Student: The patch we want to cover is crowded with positive charge: arginines 88, 89, 108 and 113, with a lone acid, Glu82, nearby and small or greasy residues such as Ala84, Val90 and Pro91 in between. How does one protein grip that? The target is a MarR family transcriptional regulator from Streptomyces, perhaps only one domain of it.
Target sequence: MPHSPDAPLDRLVKAVTSLSYALGRSRVHEELTASVGVTVERPEIALLRVLYASPEPLRVTDLAARLLVRSPHVTRQVARLEAAGLVRRVPDALDHRTHLLSTTAHGRQVVDRIDQGMRDSFRATLDDMTDRQLADAAEVMERLAADAAARHEEPHPAPPPTRGGG
Starting nanobody: QVQLQESGGGLVQPGGSLRLSCSASGSIFSNLAMGWYRQALGKQRELVANINTDGREFYIDSVKGRFTISRDNAKNMVYLQMNSLKPEDTAVYFCNAEDVSIPASSAGAAYWGQGTQVTVSS

The two are predicted to dock like this:
Amino acid sequence: MPHSPDAPLDRLVKAVTSLSYALGRSRVHEELTASVGVTVERPEIALLRVLYASPEPLRVTDLAARLLVRSPHVTRQVARLEAAGLVRRVPDALDHRTHLLSTTAHGRQVVDRIDQGMRDSFRATLDDMTDRQLADAAEVMERLAADAAARHEEPHPAPPPTRGGG
Amino acid sequence: QVQLQESGGGLVQPGGSLRLSCSASGSIFSNLAMGWYRQALGKQRELVANINTDGREFYIDSVKGRFTISRDNAKNMVYLQMNSLKPEDTAVYFCNAEDVSIPASSAGAAYWGQGTQVTVSS
């Protein structure tokens, strides 16, 4: 077959699919976390990254929305991370009955070390790529990630019927 | 700008005790989460204990039951009482402060002291 008008897009779809599969294997995760010396599960790292990147402490419901998971799941992850000294509770100045969540310096160290391990791995694999190529790839990945997050919030096809007496 | 000054380090025999102190100036102390980290020769700096603005304490497993962190908000001080010291506790101990009113990703979010040497000789 000669080329398709969608050949670059088809190539991208296959690349993303292959990457997702490869990253889902425990070997990659195990190698990165071994370099840090802590036992932190992949969803917990994602939670830490959201907190680390946030300009302010966040509620559990904010984390759940950003991570596209339900609040009880986040509550359990936070409890494990708090027990490991990676996150802390911060009083809400406007509502002292509510606690916000923030990273500790230890939690930020863990994220920084994981990021350094990833950069070292990328440097070894991608050392012949230009800064422009890397920036363009990053933009593509960011747009795809944002689109995936938005799709998890789309409404269901039809509302359920109301409870009614017949 | 927060400035931190540690004191109380020294040489002690195994099983002995030391009390580290850290004074904080240059900010509202009640906004600071305080902590102690340590760095042994050739090792990366590790958390030892921290104490949040509401007094909630955390300890790594290797020091639980032996070390106690505390704070005195009136004197702008944080302390680390170290009992039953072991040779593996030998390290430079650093006081840490984090202003919880400032974003954690900001370059000015965390402050560190110069460190105080603790040596447990066997």

Tutor: It needs acids for the arginines, greasy surface for the gaps, and hydrogen bonds to exposed backbone. In the starting model, the binder's Glu98 pairs with the target's Arg88 and Arg108, its Arg56 pairs with Glu82, and framework residues Tyr37, Gln44, Arg45 and Leu47 hold the side around His106, Gln109 and Arg113. Bear in mind that a model computes both the structures and the outcomes; no experiment has confirmed any of them.

Student: Take D54N+A104W. Asp54, in CDR2, just grazes the target's His99, and Ala104, in CDR3, rests on its Arg108. How would you characterise the predicted impact on the bound state?

Tutor: The bound state is predicted to be destabilised, so the start remains the best design so far. The model finds no placement it trusts, so there are no new contacts to read. Tryptophan is far bulkier than alanine and may not fit, but the two changes can't be separated.

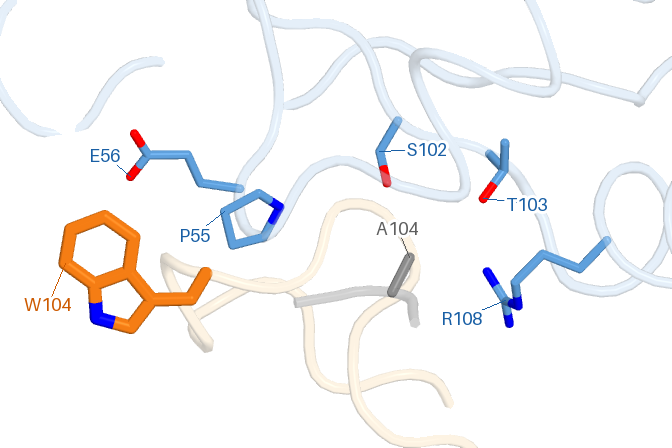
A104W beside the target's Pro55, Glu56, Ser102, Thr103 and Arg108, with the old side chain gray, the new one orange and the target's residues blue. Only one of the repeated predictions is pictured each time, with dashes for its possible hydrogen bonds; the discussion ignores those that don't recur across predictions.

Student: Next, N96L+S105V, both in CDR3. Asn96 lightly touches the target's Ala105, and Ser105 lies against its Tyr52. Does this undermine what the best design so far does well?

Tutor: Yes, the prediction is that it does, and the start is kept. The new pose is too uncertain to interpret, and the old contacts don't explain the loss.

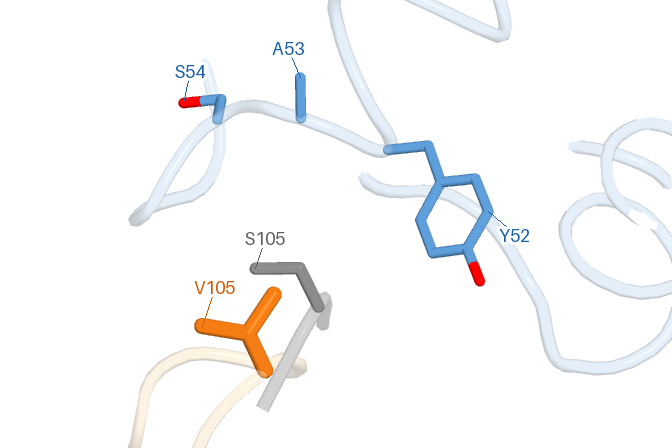
S105V near the target's Tyr52, Ala53 and Ser54.

Student: Now CDR2, with N52I+D54Y. Asn52's side chain hydrogen-bonds to the backbone of the target's Arg89, while Asp54 only brushes His99. Does predicted binding rise?

Tutor: No, it falls in the prediction, and the start stays in place. Again the pose is unreliable. Isoleucine can't make asparagine's hydrogen bond, which may be part of the cost, though Tyr54 came along with it.

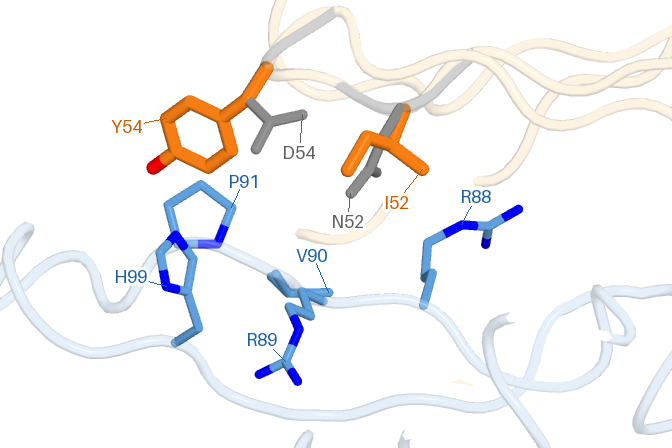
N52I and D54Y near the target's Arg88, Arg89, Val90, Pro91 and His99.

Student: A single change, A104Y, where alanine sits against the target's Arg108. I'd be thankful to know whether this variant gains or loses predicted affinity.

Tutor: It is predicted to lose affinity, so the start is still the reference. No dependable contacts emerge for Tyr104. Perhaps the large ring is hard to house in this version of the loop.

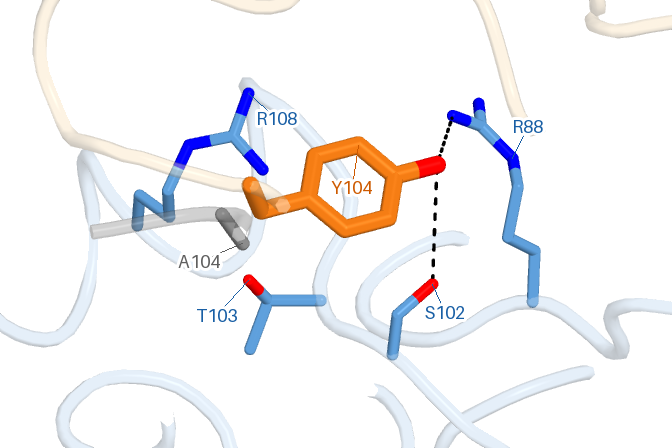
A104Y near the target's Arg88, Ser102, Thr103 and Arg108.

Student: Then T53N+E98G+A104G. Thr53 grazes the target's Pro91, Glu98 pairs with Arg88 and Arg108 and also touches Ala105, and Ala104 lies on Arg108. What is the predicted effect on the bound state?

Tutor: The model has it destabilised, and the start is retained. It can't place this variant with confidence. Glycine at 98 removes a negative charge facing two arginines, a likely cost, but three changes share the result.

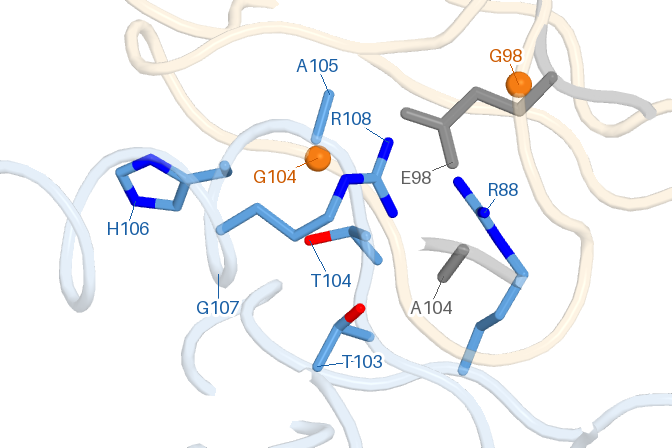
E98G and A104G near the target's Arg88, Thr103, Thr104, Ala105, His106, Gly107 and Arg108.

Student: P103S is alone. Pro103, in CDR3, packs against the target's Pro55. Does the change undermine the best design so far?

Tutor: Yes, according to the prediction, and the start holds. The new pose isn't trustworthy. Serine is smaller and more polar, so it probably makes a poorer partner for a proline.

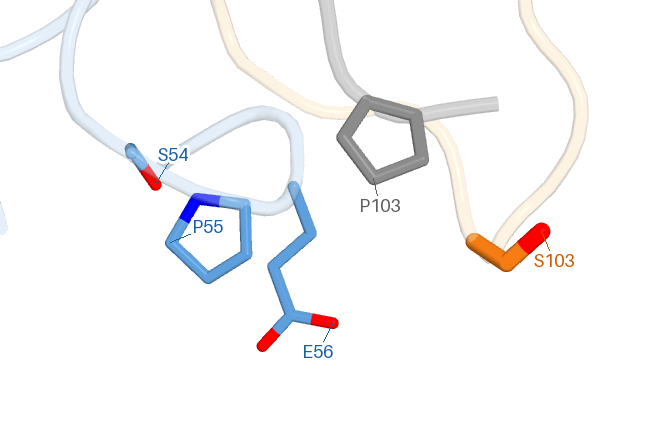
P103S near the target's Ser54, Pro55 and Glu56.

Student: Consider A33F+V100T. Ala33, in CDR1, touches the target's Arg88, and Val100, in CDR3, lies on Val90. Does predicted binding rise or fall?

Tutor: It rises, and this variant becomes the best design so far. Phe33 now covers both Arg88 and Thr104, while Thr100 makes only light contacts around residues 88 to 91. Some contacts vanish: Asn52's bond to Arg89's backbone, Glu98's touch on Ala105 and Pro103's on Pro55. The broader aromatic surface at 33 may pay for them, but the pair wasn't split.

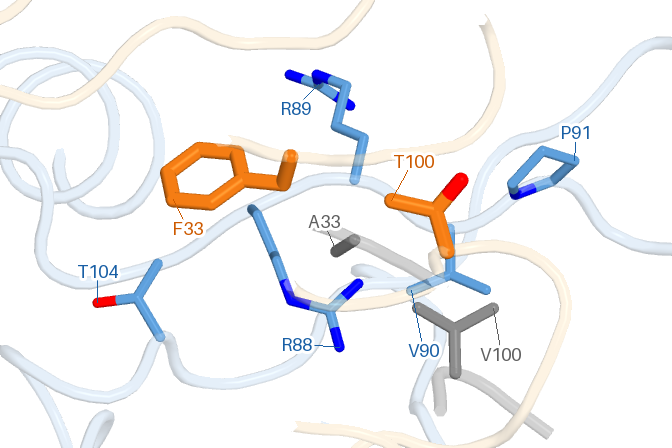
A33F and V100T near the target's Arg88, Arg89, Val90, Pro91 and Thr104.

Student: From there, N96R+T100Q+S105G. Asn96 grazes the target's Ala105, Thr100 skims residues 88 to 91, and Ser105 has no steady contact. Does this variant gain or lose predicted affinity?

Tutor: It loses a great deal in the prediction, so the A33F+V100T design carries on. No reliable pose comes back. An extra arginine facing an arginine-rich surface is a plausible liability, though not an isolated one.

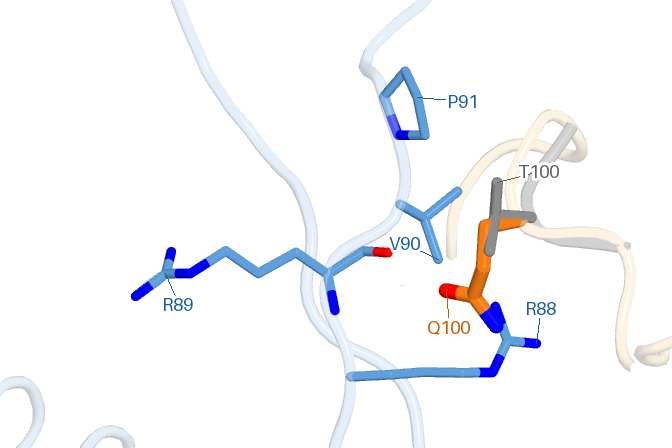
T100Q near the target's Arg88, Arg89, Val90 and Pro91.

Student: What about N96L+S105K? Asn96 still only grazes Ala105, and Ser105 still touches nothing steadily. What happens to the predicted bound state?

Tutor: It is essentially unaltered, so the best design so far isn't replaced. Leu96 now packs on the target's Ala105, as does Glu98, and Lys105 brushes Pro55. These additions are small and greasy or fleeting, which may be why they bring no predicted gain.

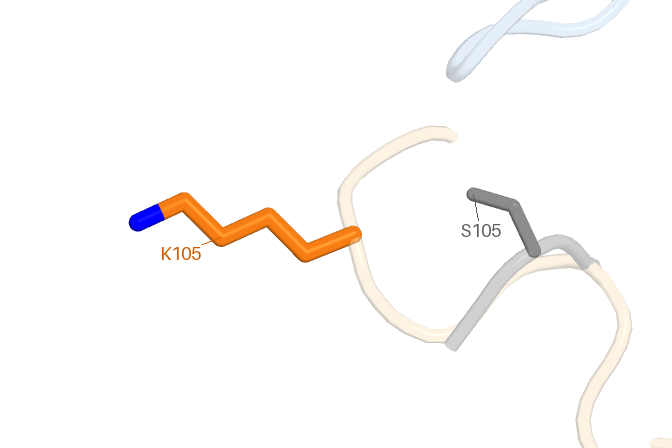
S105K, with no target residue close enough to be drawn.

Student: N52E, by itself. In the current best, Asn52 hydrogen-bonds to the target's Glu82. Does the change undermine that design?

Tutor: Yes, severely, by prediction, and the design stays as it was. The pose is no longer dependable. Glutamate would put a second negative charge near Glu82, so repulsion is the likely reason.

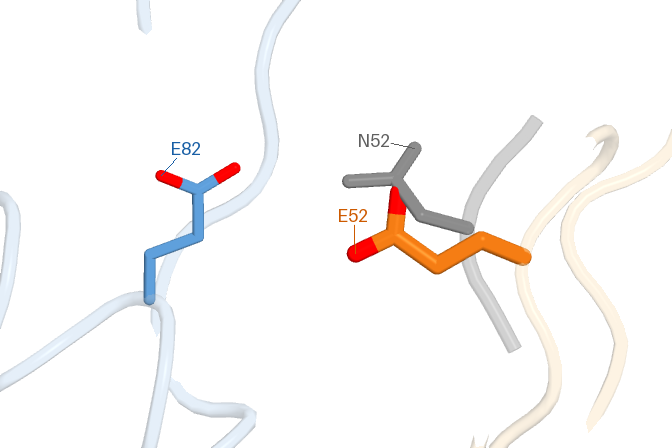
N52E near the target's Glu82.

Student: Now F33V+D99E+P103T. Phe33 covers the target's Arg88 and Thr104, Asp99 grazes Arg88, and Pro103 now packs on Pro57. Does predicted binding rise?

Tutor: No, it falls sharply, and nothing is carried forward. The model gives no firm pose. Valine offers less surface than phenylalanine, which may hurt, but the blame can't be divided among three changes.

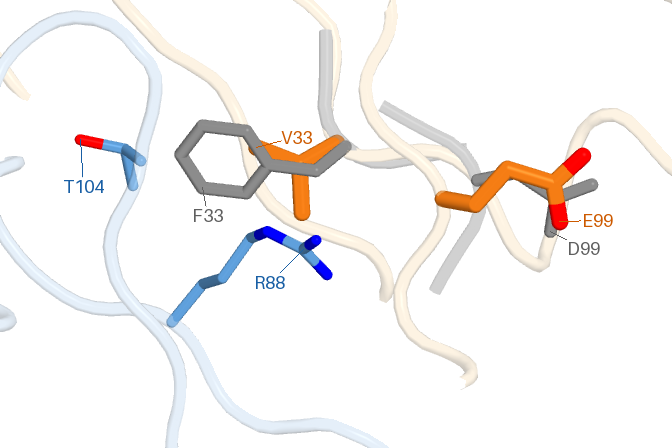
F33V and D99E near the target's Arg88 and Thr104.

Student: N50S+D99Y, then. Asn50, in CDR2, hydrogen-bonds to the backbone of the target's Gly85, and Asp99 lightly meets Arg88. Is affinity predicted to be gained or lost?

Tutor: Lost, by a wide margin, so the best design so far survives. The new placement can't be trusted. Tyrosine gives up aspartate's negative charge near an arginine, one possible factor alongside the shorter Ser50.

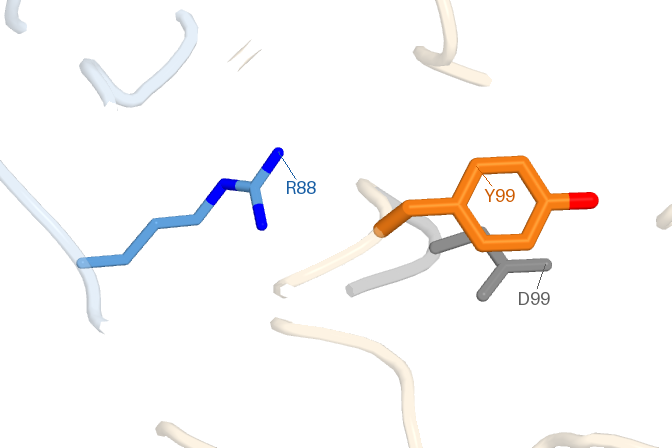
D99Y near the target's Arg88.

Student: And F33Y+F58G+S105D? Phe33 covers Arg88 and Thr104, Phe58, in CDR2, lies over the target's Ala83, Ala84 and Gly85, and Ser105 is unengaged. How does the predicted bound state respond?

Tutor: It is strongly destabilised, and the variant is dropped. No confident contacts are available. Glycine leaves no side chain to cover the Ala83 to Gly85 stretch, a probable cost, but the other two changes may contribute.

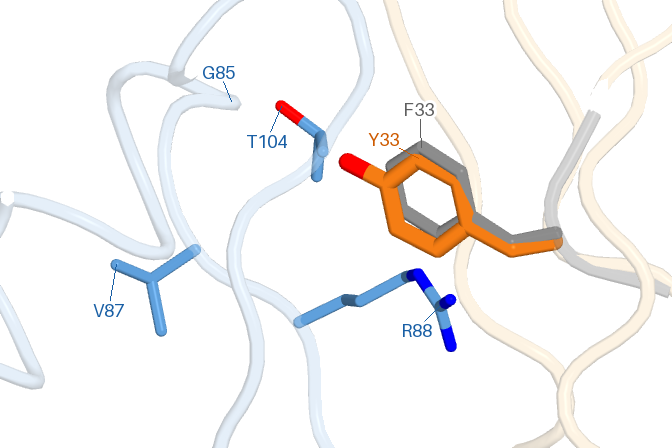
F33Y near the target's Gly85, Val87, Arg88 and Thr104.

Student: S105I alone replaces that unengaged serine. Does it undermine the best design so far?

Tutor: Yes, heavily, in the prediction, and serine is kept. The pose is lost to uncertainty. Since Ser105 had no steady partner on the target, the contacts don't explain so large a drop.

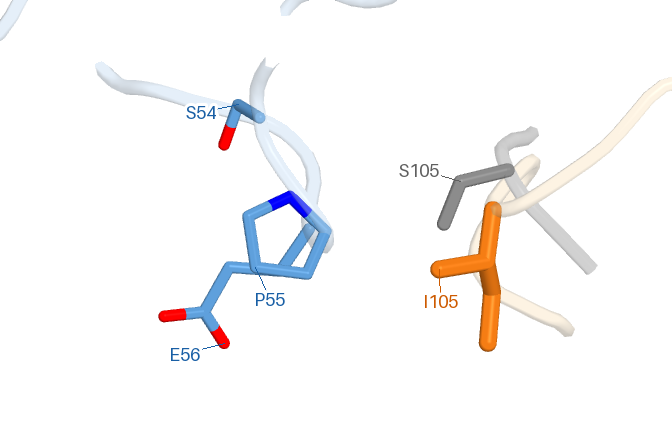
S105I near the target's Ser54, Pro55 and Glu56.

Student: F58V, also alone, at the ring lying over Ala83, Ala84 and Gly85. Does predicted binding rise?

Tutor: Yes, by a large margin, and this becomes the best design so far. Val58 itself touches the target only lightly, from Glu82 to Gly85. The gains are elsewhere: Arg45's backbone adds a hydrogen bond to Arg113, and Asn52 regains its bond to Arg89's backbone. A smaller side chain may let its neighbours settle better.

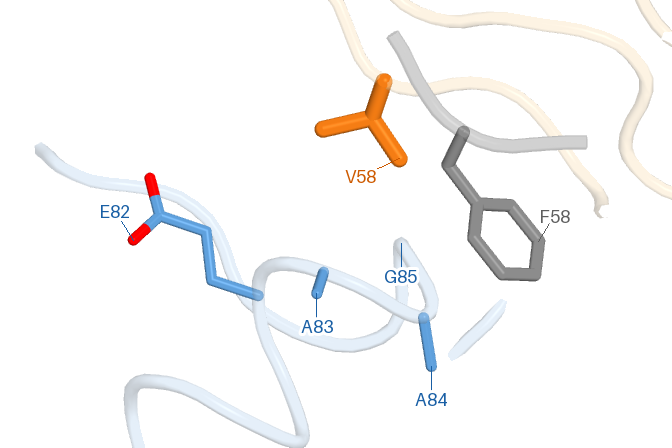
F58V near the target's Glu82, Ala83, Ala84 and Gly85.

Student: Building on that, T100I+I102P+A104Y, all in CDR3. Thr100 grazes the target's Arg88 and Val90, while Ile102 and Ala104 have no steady contact. Is affinity predicted to be gained or lost?

Tutor: Gained, plainly, and the variant is carried forward. Ile100 packs on Arg88, Val90 and Pro91, and Pro102 brushes Ala93. Tyr104 packs on Pro57, Val90 and Leu100 and hydrogen-bonds to the backbone of Pro91 and Ala93. Greasy and aromatic surface probably suits this area, but the three changes share the credit. A104Y alone was predicted to hurt the start, so its value seems to depend on context.

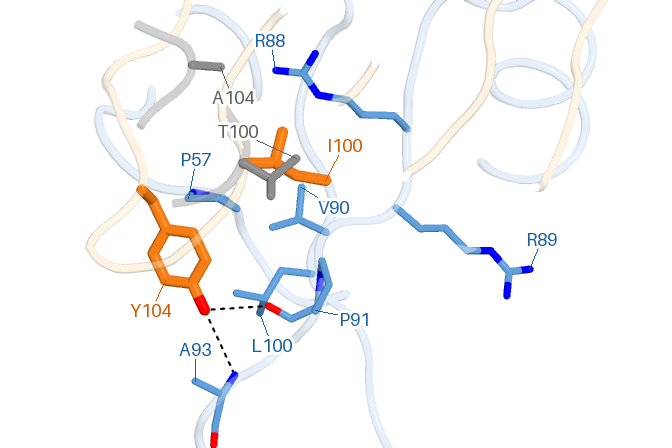
T100I and A104Y near the target's Pro57, Arg88, Arg89, Val90, Pro91, Ala93 and Leu100.

Student: Next, F33Y+V58T+E98P. Phe33 covers Arg88 and Thr104, Val58 lightly touches residues 82 to 85, and Glu98 pairs with Arg88 and Arg108. What is the predicted impact?

Tutor: The bound state is strongly destabilised, and the best design so far is unchanged. No pose is reliable enough to read. Proline can't replace glutamate's charge opposite those arginines, a likely contributor among three.

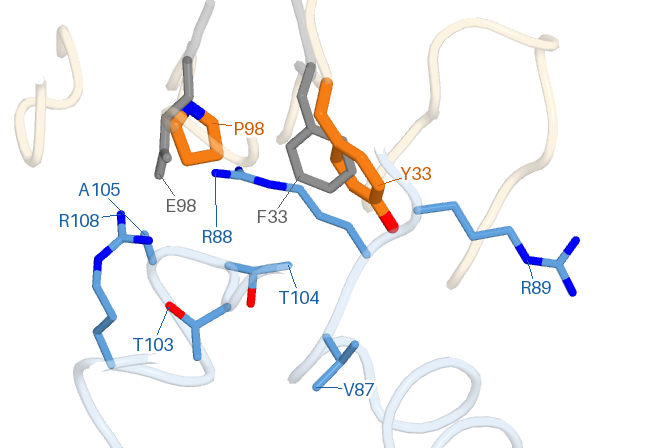
F33Y and E98P near the target's Val87, Arg88, Arg89, Thr103, Thr104, Ala105 and Arg108.

Student: T53P, alone. Thr53 merely grazes the target's Pro91. Does the change undermine the best design so far?

Tutor: Yes, badly, in the prediction, so threonine stays. Pro53 has no steady contact, and neighbouring Asn52 loses its hydrogen bond to Arg89's backbone. Proline's rigidity may disturb the loop there.

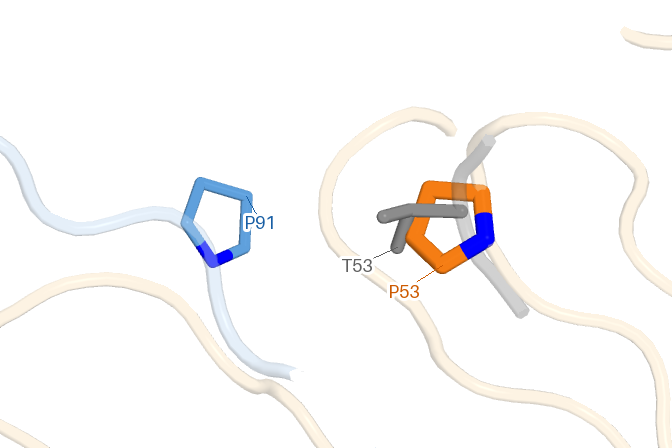
T53P near the target's Pro91.

Student: So which design finishes on top?

Tutor: The one carrying A33F, F58V, V100I, I102P and A104Y, predicted to be far better than the start.
Final sequence: QVQLQESGGGLVQPGGSLRLSCSASGSIFSNLFMGWYRQALGKQRELVANINTDGREVYIDSVKGRFTISRDNAKNMVYLQMNSLKPEDTAVYFCNAEDISPPYSSAGAAYWGQGTQVTVSS

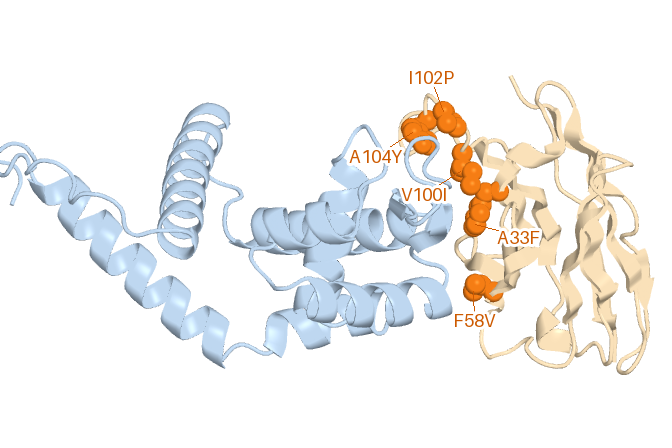
The whole final complex, target pale blue and binder pale orange, with the side chains that differ from the start as orange spheres.

Student: What, then, does this target want from a binder?

Tutor: The predictions favor an acid at 98 for the target's Arg88 and Arg108; both replacements scored worse, though always in company. They favor a neutral, hydrogen-bonding asparagine at 52, and glutamate there, tested alone, looks harmful. At 58, a compact greasy valine is the clearest single gain. Phenylalanine at 33 appears in the best designs, and valine or tyrosine only in losing combinations. Isoleucine at 100 and tyrosine at 104 cover the Val90 and Pro91 area, but they were favored together, with Pro102.

Student: And what should I leave alone or avoid?

Tutor: Keep the framework contacts of Tyr37, Gln44, Arg45 and Leu47, and Arg56's pairing with Glu82; none of these was varied, so their worth is inferred from the model. Avoid proline at 53 and isoleucine at 105, each predicted to be very costly alone, and be wary of serine at 103, which hurt the start. A residue with little contact of its own can still matter.